Student: The target is a cupin domain-containing protein from Bacillales: MNNFAAVVTNSEIPVHKEDWGTLQWLISGRGGTSETMTIGRVTFNPGRGNPQHMHPNCTEVLHVVSGVIRHTLPGGEMVVMNPGDSIVIPQGVWHHAENMQDTEAVVMVVFDSAWRDTIGESVEMGQS

The starting design is a 63-residue minibinder: SKNMTKEERKEQIIEDKTKLIEVVTNYFDKKIKETPSPYKKRRFKRAKKESIDQELAELKAQL

Computed backbone of the complex, before any changes:
């Protein structure tokens, strides 16, 4: 290990768009920039949240950069998180976040794995 | 689409949750079998239990 890895330039990071917000994988195994961790930036559109999911192979830390979100808590309640707040989401724990405000919210996420598996709740609700 | 009865909604919820729990169980059973480290096996076992316990609690609340 002789040198720092090259700077990962924000403008080179693909933006993955969802109907609720965006995801960018800043450091990852897929990006070739880490063998041990993943760092992402997630934005939430006003009033939107991401689907409930869990990461069966890694632990997640979520840190609020800007805006105000509500996040899943053990026991099924939600907690309000302000800029600067962080939460640890243990391996295998189902969770999601919601932006309850009329402006964009931005969070950073960190995983203790370069490769992050995700299992989403694929529930076919009786859409009538 | 049309209104379902309460019984039909419950049956759909159970079916969907059963399928999800099977996916989760299969993932973890494979990882536990493949992983030689006792430490990592324990982490996968804890994650399996936690993830399934959450889904079962959610199912009970929906019924």

Tutor: All the structures and effects we discuss come from computational prediction, and none is confirmed by experiment.

Student: What does K31E do in the binder's first helix?

Tutor: It is predicted to leave the stability of the complex about the same, so it is not kept. Lys31 only grazes the target's Asp117, and Glu31 has no lasting contact. A salt bridge between binder Lys17 and target Glu121 also disappears, at no evident cost.

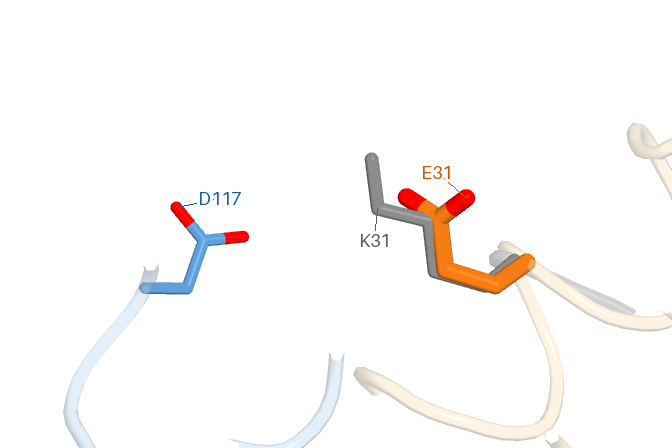
K31E beside Asp117, with the old side chain in gray, the new one in orange and the target's residues in blue. The close-ups each come from a single predicted structure, whose polar contacts are dashed; only those that persist from model to model count as bonds in the text.

Student: And E55Q, in the second helix?

Tutor: This mutation is predicted to stabilize the complex. Binder Glu55 packs against the target's Trp94 and hydrogen-bonds to it, but also sits near the target's Glu121, another negative charge. Gln55 loses that hydrogen bond and keeps the packing with a neutral side chain of similar size, so relief of repulsion is the likely benefit. Binder Tyr27 also picks up contact with target Met125. The variant becomes the parent sequence.

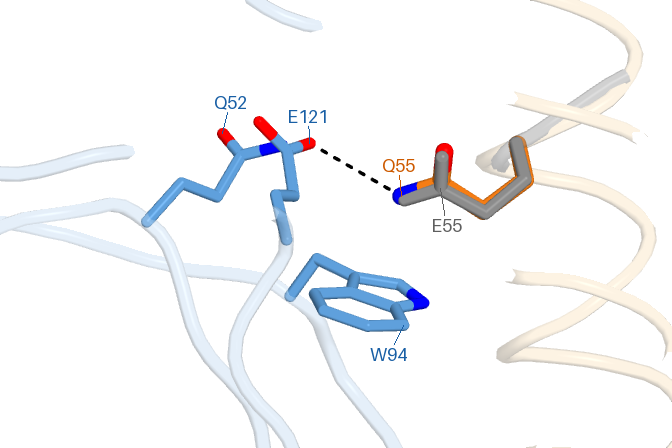
E55Q with the target's Gln52, Trp94 and Glu121.

Student: What happens with E50I in the same helix?

Tutor: The prediction is that it stabilizes the complex. Glu50 just brushes the target's Gly92 and Val93, whereas Ile50 packs against Val93. A branched hydrocarbon probably makes a better neighbor for valine than a carboxylate, which prefers water. The parent sequence now carries both E55Q and E50I.

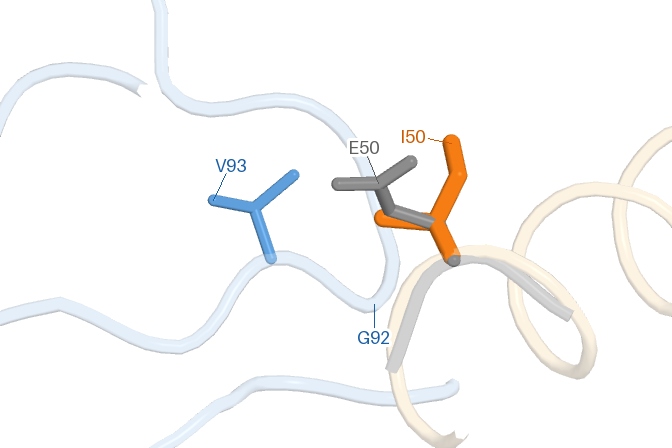
E50I with the target's Gly92 and Val93.

Student: How does E11A fare, early in the first helix?

Tutor: No real change in stability is predicted. Neither Glu11 nor Ala11 is in steady contact with the target, so removing this charge seems to matter little to the interface. Glu11 stays.

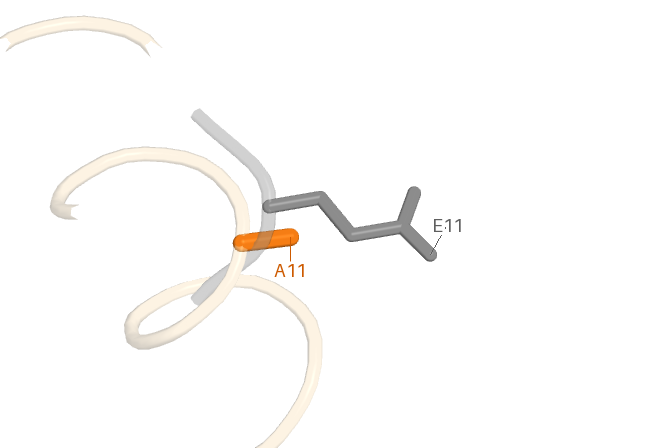
E11A, with no target residue close enough to be drawn.

Student: What about M4L, in the loop near the binder's N-terminus?

Tutor: The complex is predicted to be about as stable as before. One hydrophobic side chain replaces another, and neither engages the target. The parent sequence keeps Met4.

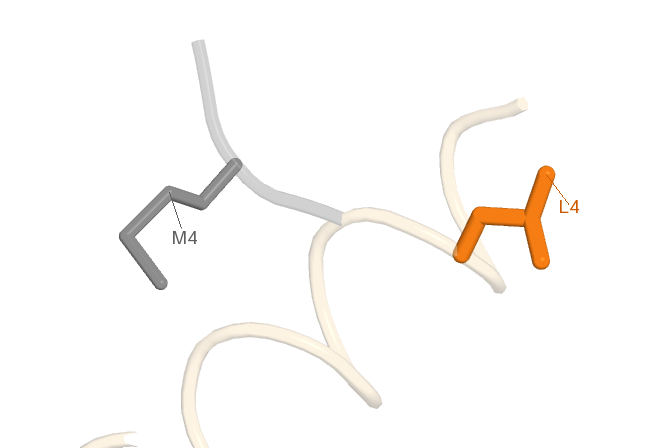
M4L, with the old binder laid onto the new pose and no target residue near enough to show.

Student: Back in the second helix, what does E58S do?

Tutor: Its predicted effect is neutral. Binder Glu58 hydrogen-bonds to the target's Gln52 while lying near the like charge of Glu121. Ser58 gives up both interactions, and binder Gln54 gains packing against target Val93. Losing a hydrogen bond may offset losing a repulsion, or both may be weak. Glu58 remains.

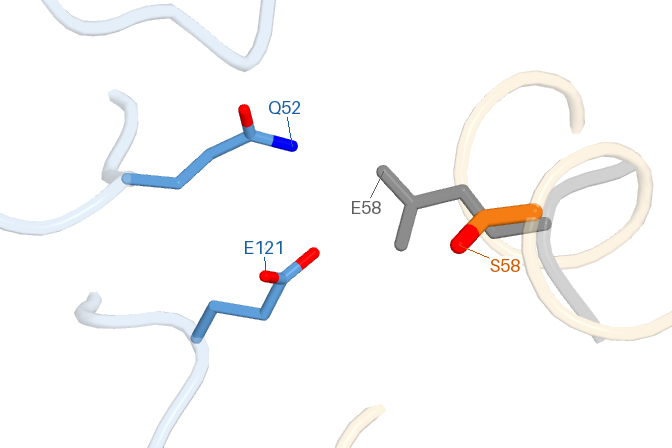
E58S with the target's Gln52 and Glu121.

Student: What comes of Y27P in the first helix?

Tutor: It is predicted to destabilize the complex severely. Binder Tyr27 lies against the target's Pro56, Asp117 and Ile119 and hydrogen-bonds to Asp117. With proline, no reliable binding arrangement emerges. Proline lacks both the aromatic ring and the hydroxyl, and it has no backbone NH to support the helix, so lost contacts and a distorted helix could both contribute. Tyr27 stays.

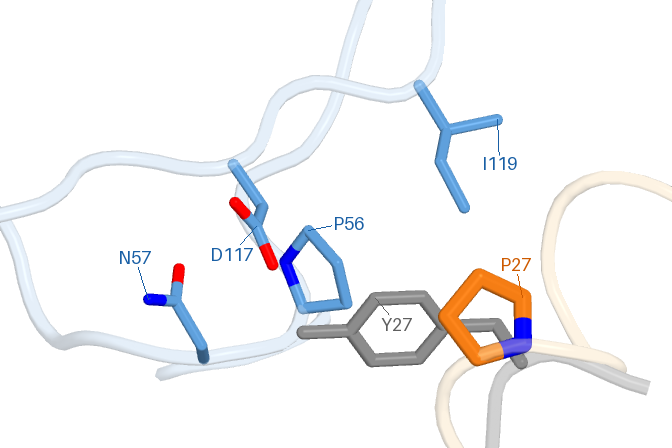
Y27P laid onto the parent's pose, with the target's Pro56, Asn57, Asp117 and Ile119.

Student: And its neighbor, with N26D?

Tutor: Predicted stability hardly moves, and the mutation is dropped. Neither Asn26 nor Asp26 makes lasting contact with the target. Consecutive side chains point about a hundred degrees apart around a helix, so a residue can adjoin an interface position and still miss the partner.

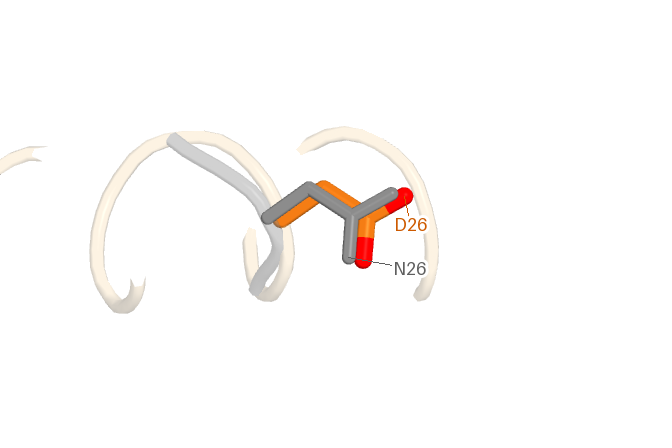
N26D, with no target residue within drawing range.

Student: What does F44V do in the second helix?

Tutor: A large destabilization of the complex is predicted. Binder Phe44 rests against the target's Asn57, and the valine variant cannot be placed on the target with confidence. Valine is still hydrophobic, but it is shorter and less comfortable in a helix, so the reach and flat face of the ring may be what counts. Phe44 is retained.

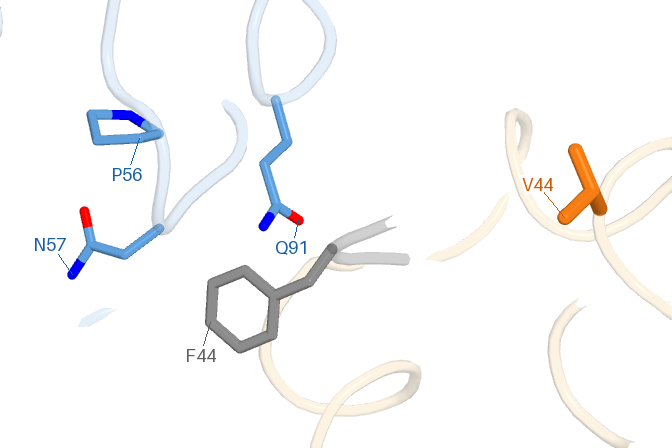
F44V laid onto the parent's pose, with the target's Pro56, Asn57 and Gln91.

Student: How about R43K, one residue earlier?

Tutor: It is predicted to make little difference to stability. Binder Arg43 hydrogen-bonds to the target's Thr59 and Gln91 and forms a salt bridge with Asp112, while Lys43 only skims Gln91 and Asp112. The contacts do not explain why so little is lost, though the retained positive charge may help. The parent sequence keeps arginine.

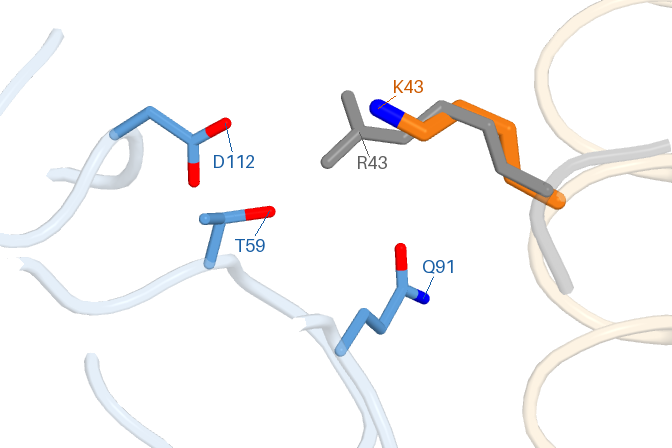
R43K with the target's Thr59, Gln91 and Asp112.

Student: What is the result of L20W in the first helix?

Tutor: The mutation is predicted to destabilize the complex. Binder Leu20 packs against the target's Trp94 and Glu121. Trp20 keeps those partners and adds Ile119 and Gly120, and binder Val23 now reaches Ile119 too. However, binder Val24 loses contact with Trp94, and binder Glu58 is no longer near Glu121. The bulky ring may shift the binder into a poorer fit despite its extra contacts. Leu20 stays.

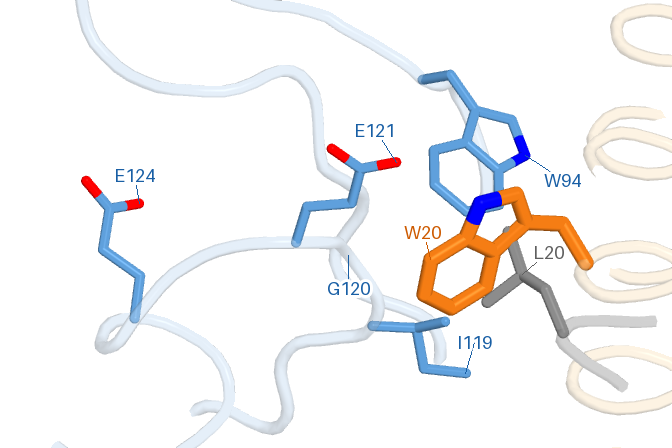
L20W with the target's Trp94, Ile119, Gly120, Glu121 and Glu124.

Student: And F28W, further along that helix?

Tutor: That is predicted to destabilize the complex greatly. Binder Phe28 sits against the target's Met54 and Pro56, and with tryptophan the binding arrangement becomes uncertain. Both side chains are aromatic, which suggests that this spot accommodates a single ring but not the larger indole. The mutation is discarded.

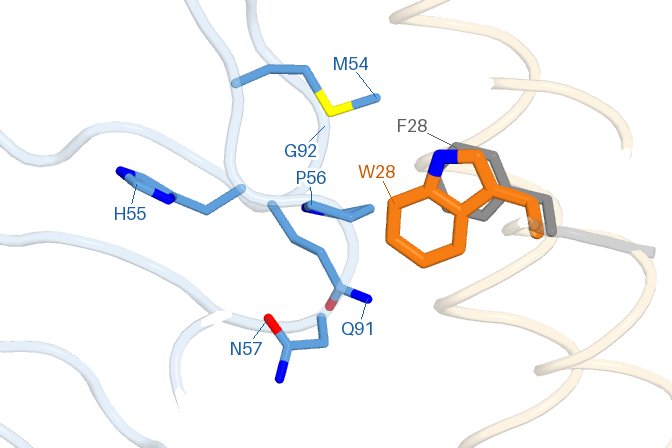
F28W laid onto the parent's pose, with target residues including Met54, Pro56 and Gly92.

Student: What does A47P do in the second helix?

Tutor: It strongly destabilizes the predicted complex. Binder Ala47 tucks against the target's Gln91, and the proline variant finds no dependable placement. Alanine is small and favors helices, whereas proline could bend this helix or crowd the contact. Ala47 is kept.

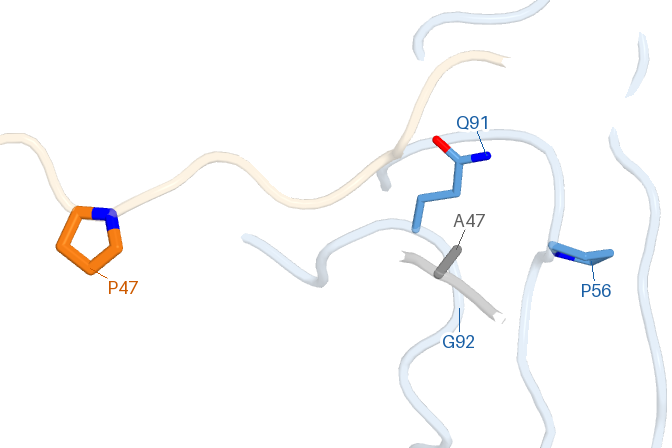
A47P laid onto the parent's pose, with the target's Pro56, Gln91 and Gly92.

Student: One turn further on, what about S51E?

Tutor: The complex is predicted to be far less stable. Binder Ser51 nestles against the target's Gly92 and Trp94 and has a backbone hydrogen bond with Trp94. Glutamate yields no trustworthy arrangement. The chains seem to approach too closely here for a longer side chain, and burying a charge could add to the cost. Serine stays.

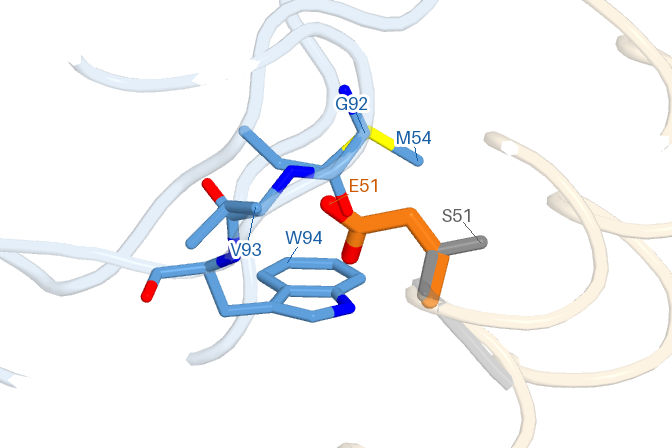
S51E laid onto the parent's pose, with the target's Met54, Gly92, Val93 and Trp94.

Student: And S51I at the same position?

Tutor: It too is predicted to destabilize the complex sharply. The snug contact of Ser51 with the target's Gly92 and Trp94 again gives way to an uncertain placement. Isoleucine is uncharged, so charge cannot explain both results. Both replacements are larger than serine, which points to lack of room, although the lost hydroxyl may also matter. The parent sequence is unchanged.

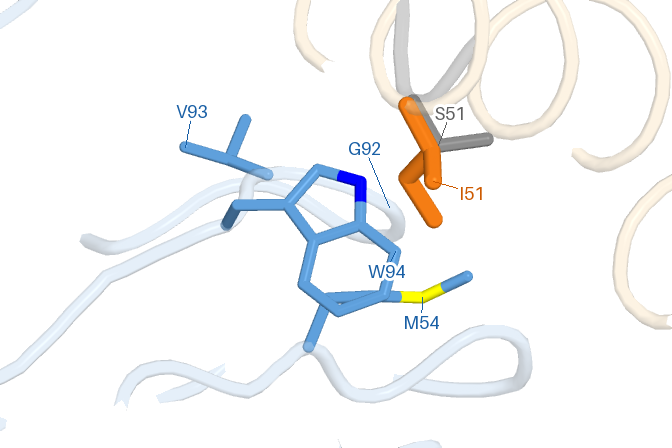
S51I laid onto the parent's pose, with the target's Met54, Gly92, Val93 and Trp94.

Student: How does Q54M turn out, also in the second helix?

Tutor: Stability is predicted to stay roughly level. Binder Gln54 lies against the target's Trp94 and hydrogen-bonds to its backbone. Met54 in the binder lacks that bond but packs against both Val93 and Trp94, which looks like an even trade of polar for nonpolar contact. Gln54 remains.

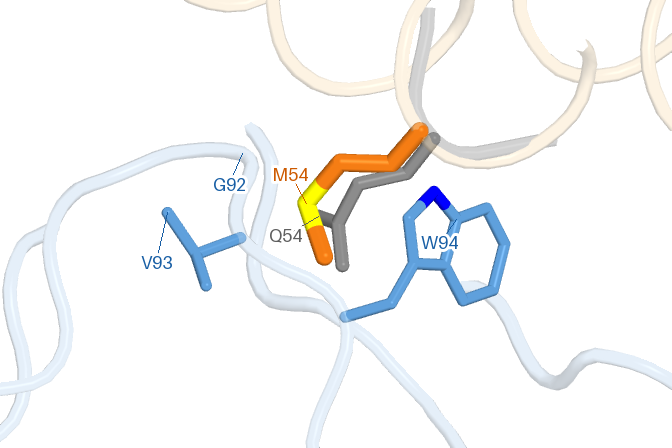
Q54M with the target's Gly92, Val93 and Trp94.

Student: Returning to binder position 47, what does A47T do?

Tutor: It is predicted to destabilize the complex by a wide margin. Thr47 still touches the target's Gln91, and binder Ser51 gains a hydrogen bond to the backbone of target Gly92. But binder Arg43 loses its bond to target Thr59, and binder Phe44 and Ile50 come away from target Asn57 and Val93, respectively. The branched side chain may wedge the helix out of position. Together with the proline result, this suggests a need for a small, helix-friendly residue, and Ala47 stays.

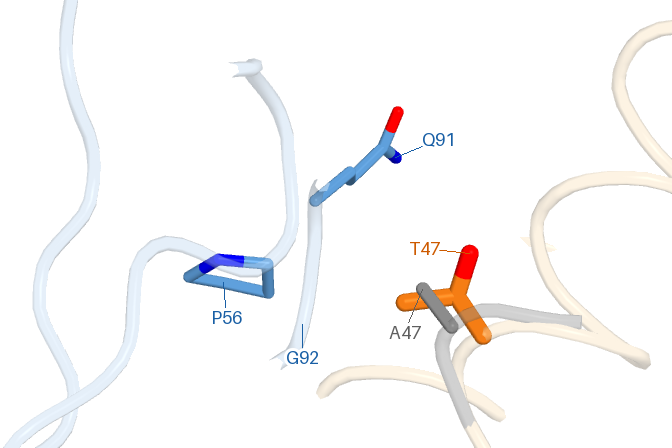
A47T with the target's Pro56, Gln91 and Gly92.

Student: What about L20P in the first helix?

Tutor: The prediction is that it destabilizes the complex. Where Leu20 meets the target's Trp94 and Glu121, Pro20 touches Val123 instead, and binder Val24 loses its contact with Trp94. Tryptophan at position 20 costs that same Val24 contact, so leucine may have the right shape to keep this stretch of helix seated. It is retained.

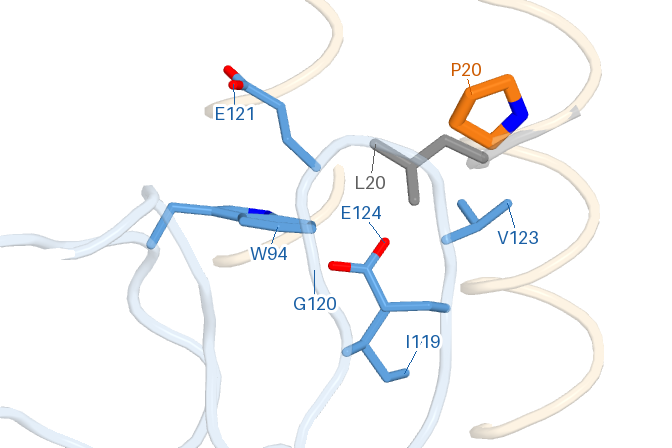
L20P with target residues including Trp94, Glu121 and Val123.

Student: And E58L in the second helix?

Tutor: It is predicted to leave stability essentially unchanged and is not adopted. Binder Glu58 has its hydrogen bond to target Gln52 and its like-charge neighbor in Glu121, while Leu58 only grazes the two. As with serine, removing the charge brings no net gain, so this position appears tolerant.

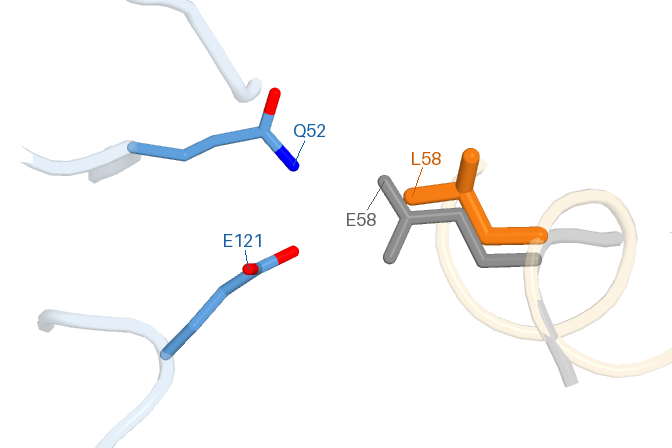
E58L with the target's Gln52 and Glu121.

Student: Which design is best overall?

Tutor: The one carrying E50I and E55Q. It is predicted to form a far more stable complex than the starting design, with a confidently modelled interface in which binder Gln55 also hydrogen-bonds to target Glu121.

Its sequence is: SKNMTKEERKEQIIEDKTKLIEVVTNYFDKKIKETPSPYKKRRFKRAKKISIDQQLAELKAQL

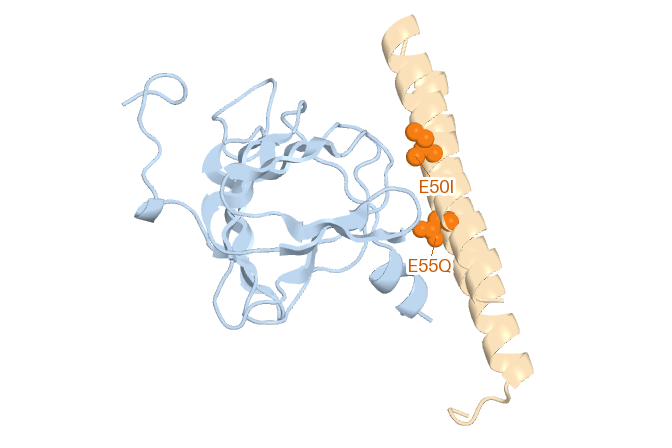
The whole final complex, with the target in pale blue, the binder in pale orange and the side chains that differ from the start as orange spheres.

Student: So what does this target want from a binder?

Tutor: The predictions favor two helices lying against a site made mostly of target loops. On the first helix, they favor a medium hydrophobic side chain, Leu20, against the target's Trp94 and Glu121. They also favor aromatic rings, with Tyr27 against target Pro56, Asp117 and Ile119, and Phe28 against target Met54 and Pro56. Binder Val24 packs between these positions, but no round tests it.

On the second helix, they favor the ring of Phe44 against target Asn57, and small residues, Ala47 and Ser51, where the helix passes target Gln91, Gly92 and Trp94. The gains come from hydrophobic Ile50 against target Val93 and neutral, polar Gln55 beside target Trp94 and Glu121. Binder positions 43, 54 and 58 touch the target but accept the replacements tried, as do the peripheral positions 4, 11, 26 and 31.

The predictions argue against proline within the contacting helices, tryptophan at binder position 20 or 28, larger side chains at 47 or 51, shrinking 44 to valine, and a negative charge at 50 or 55.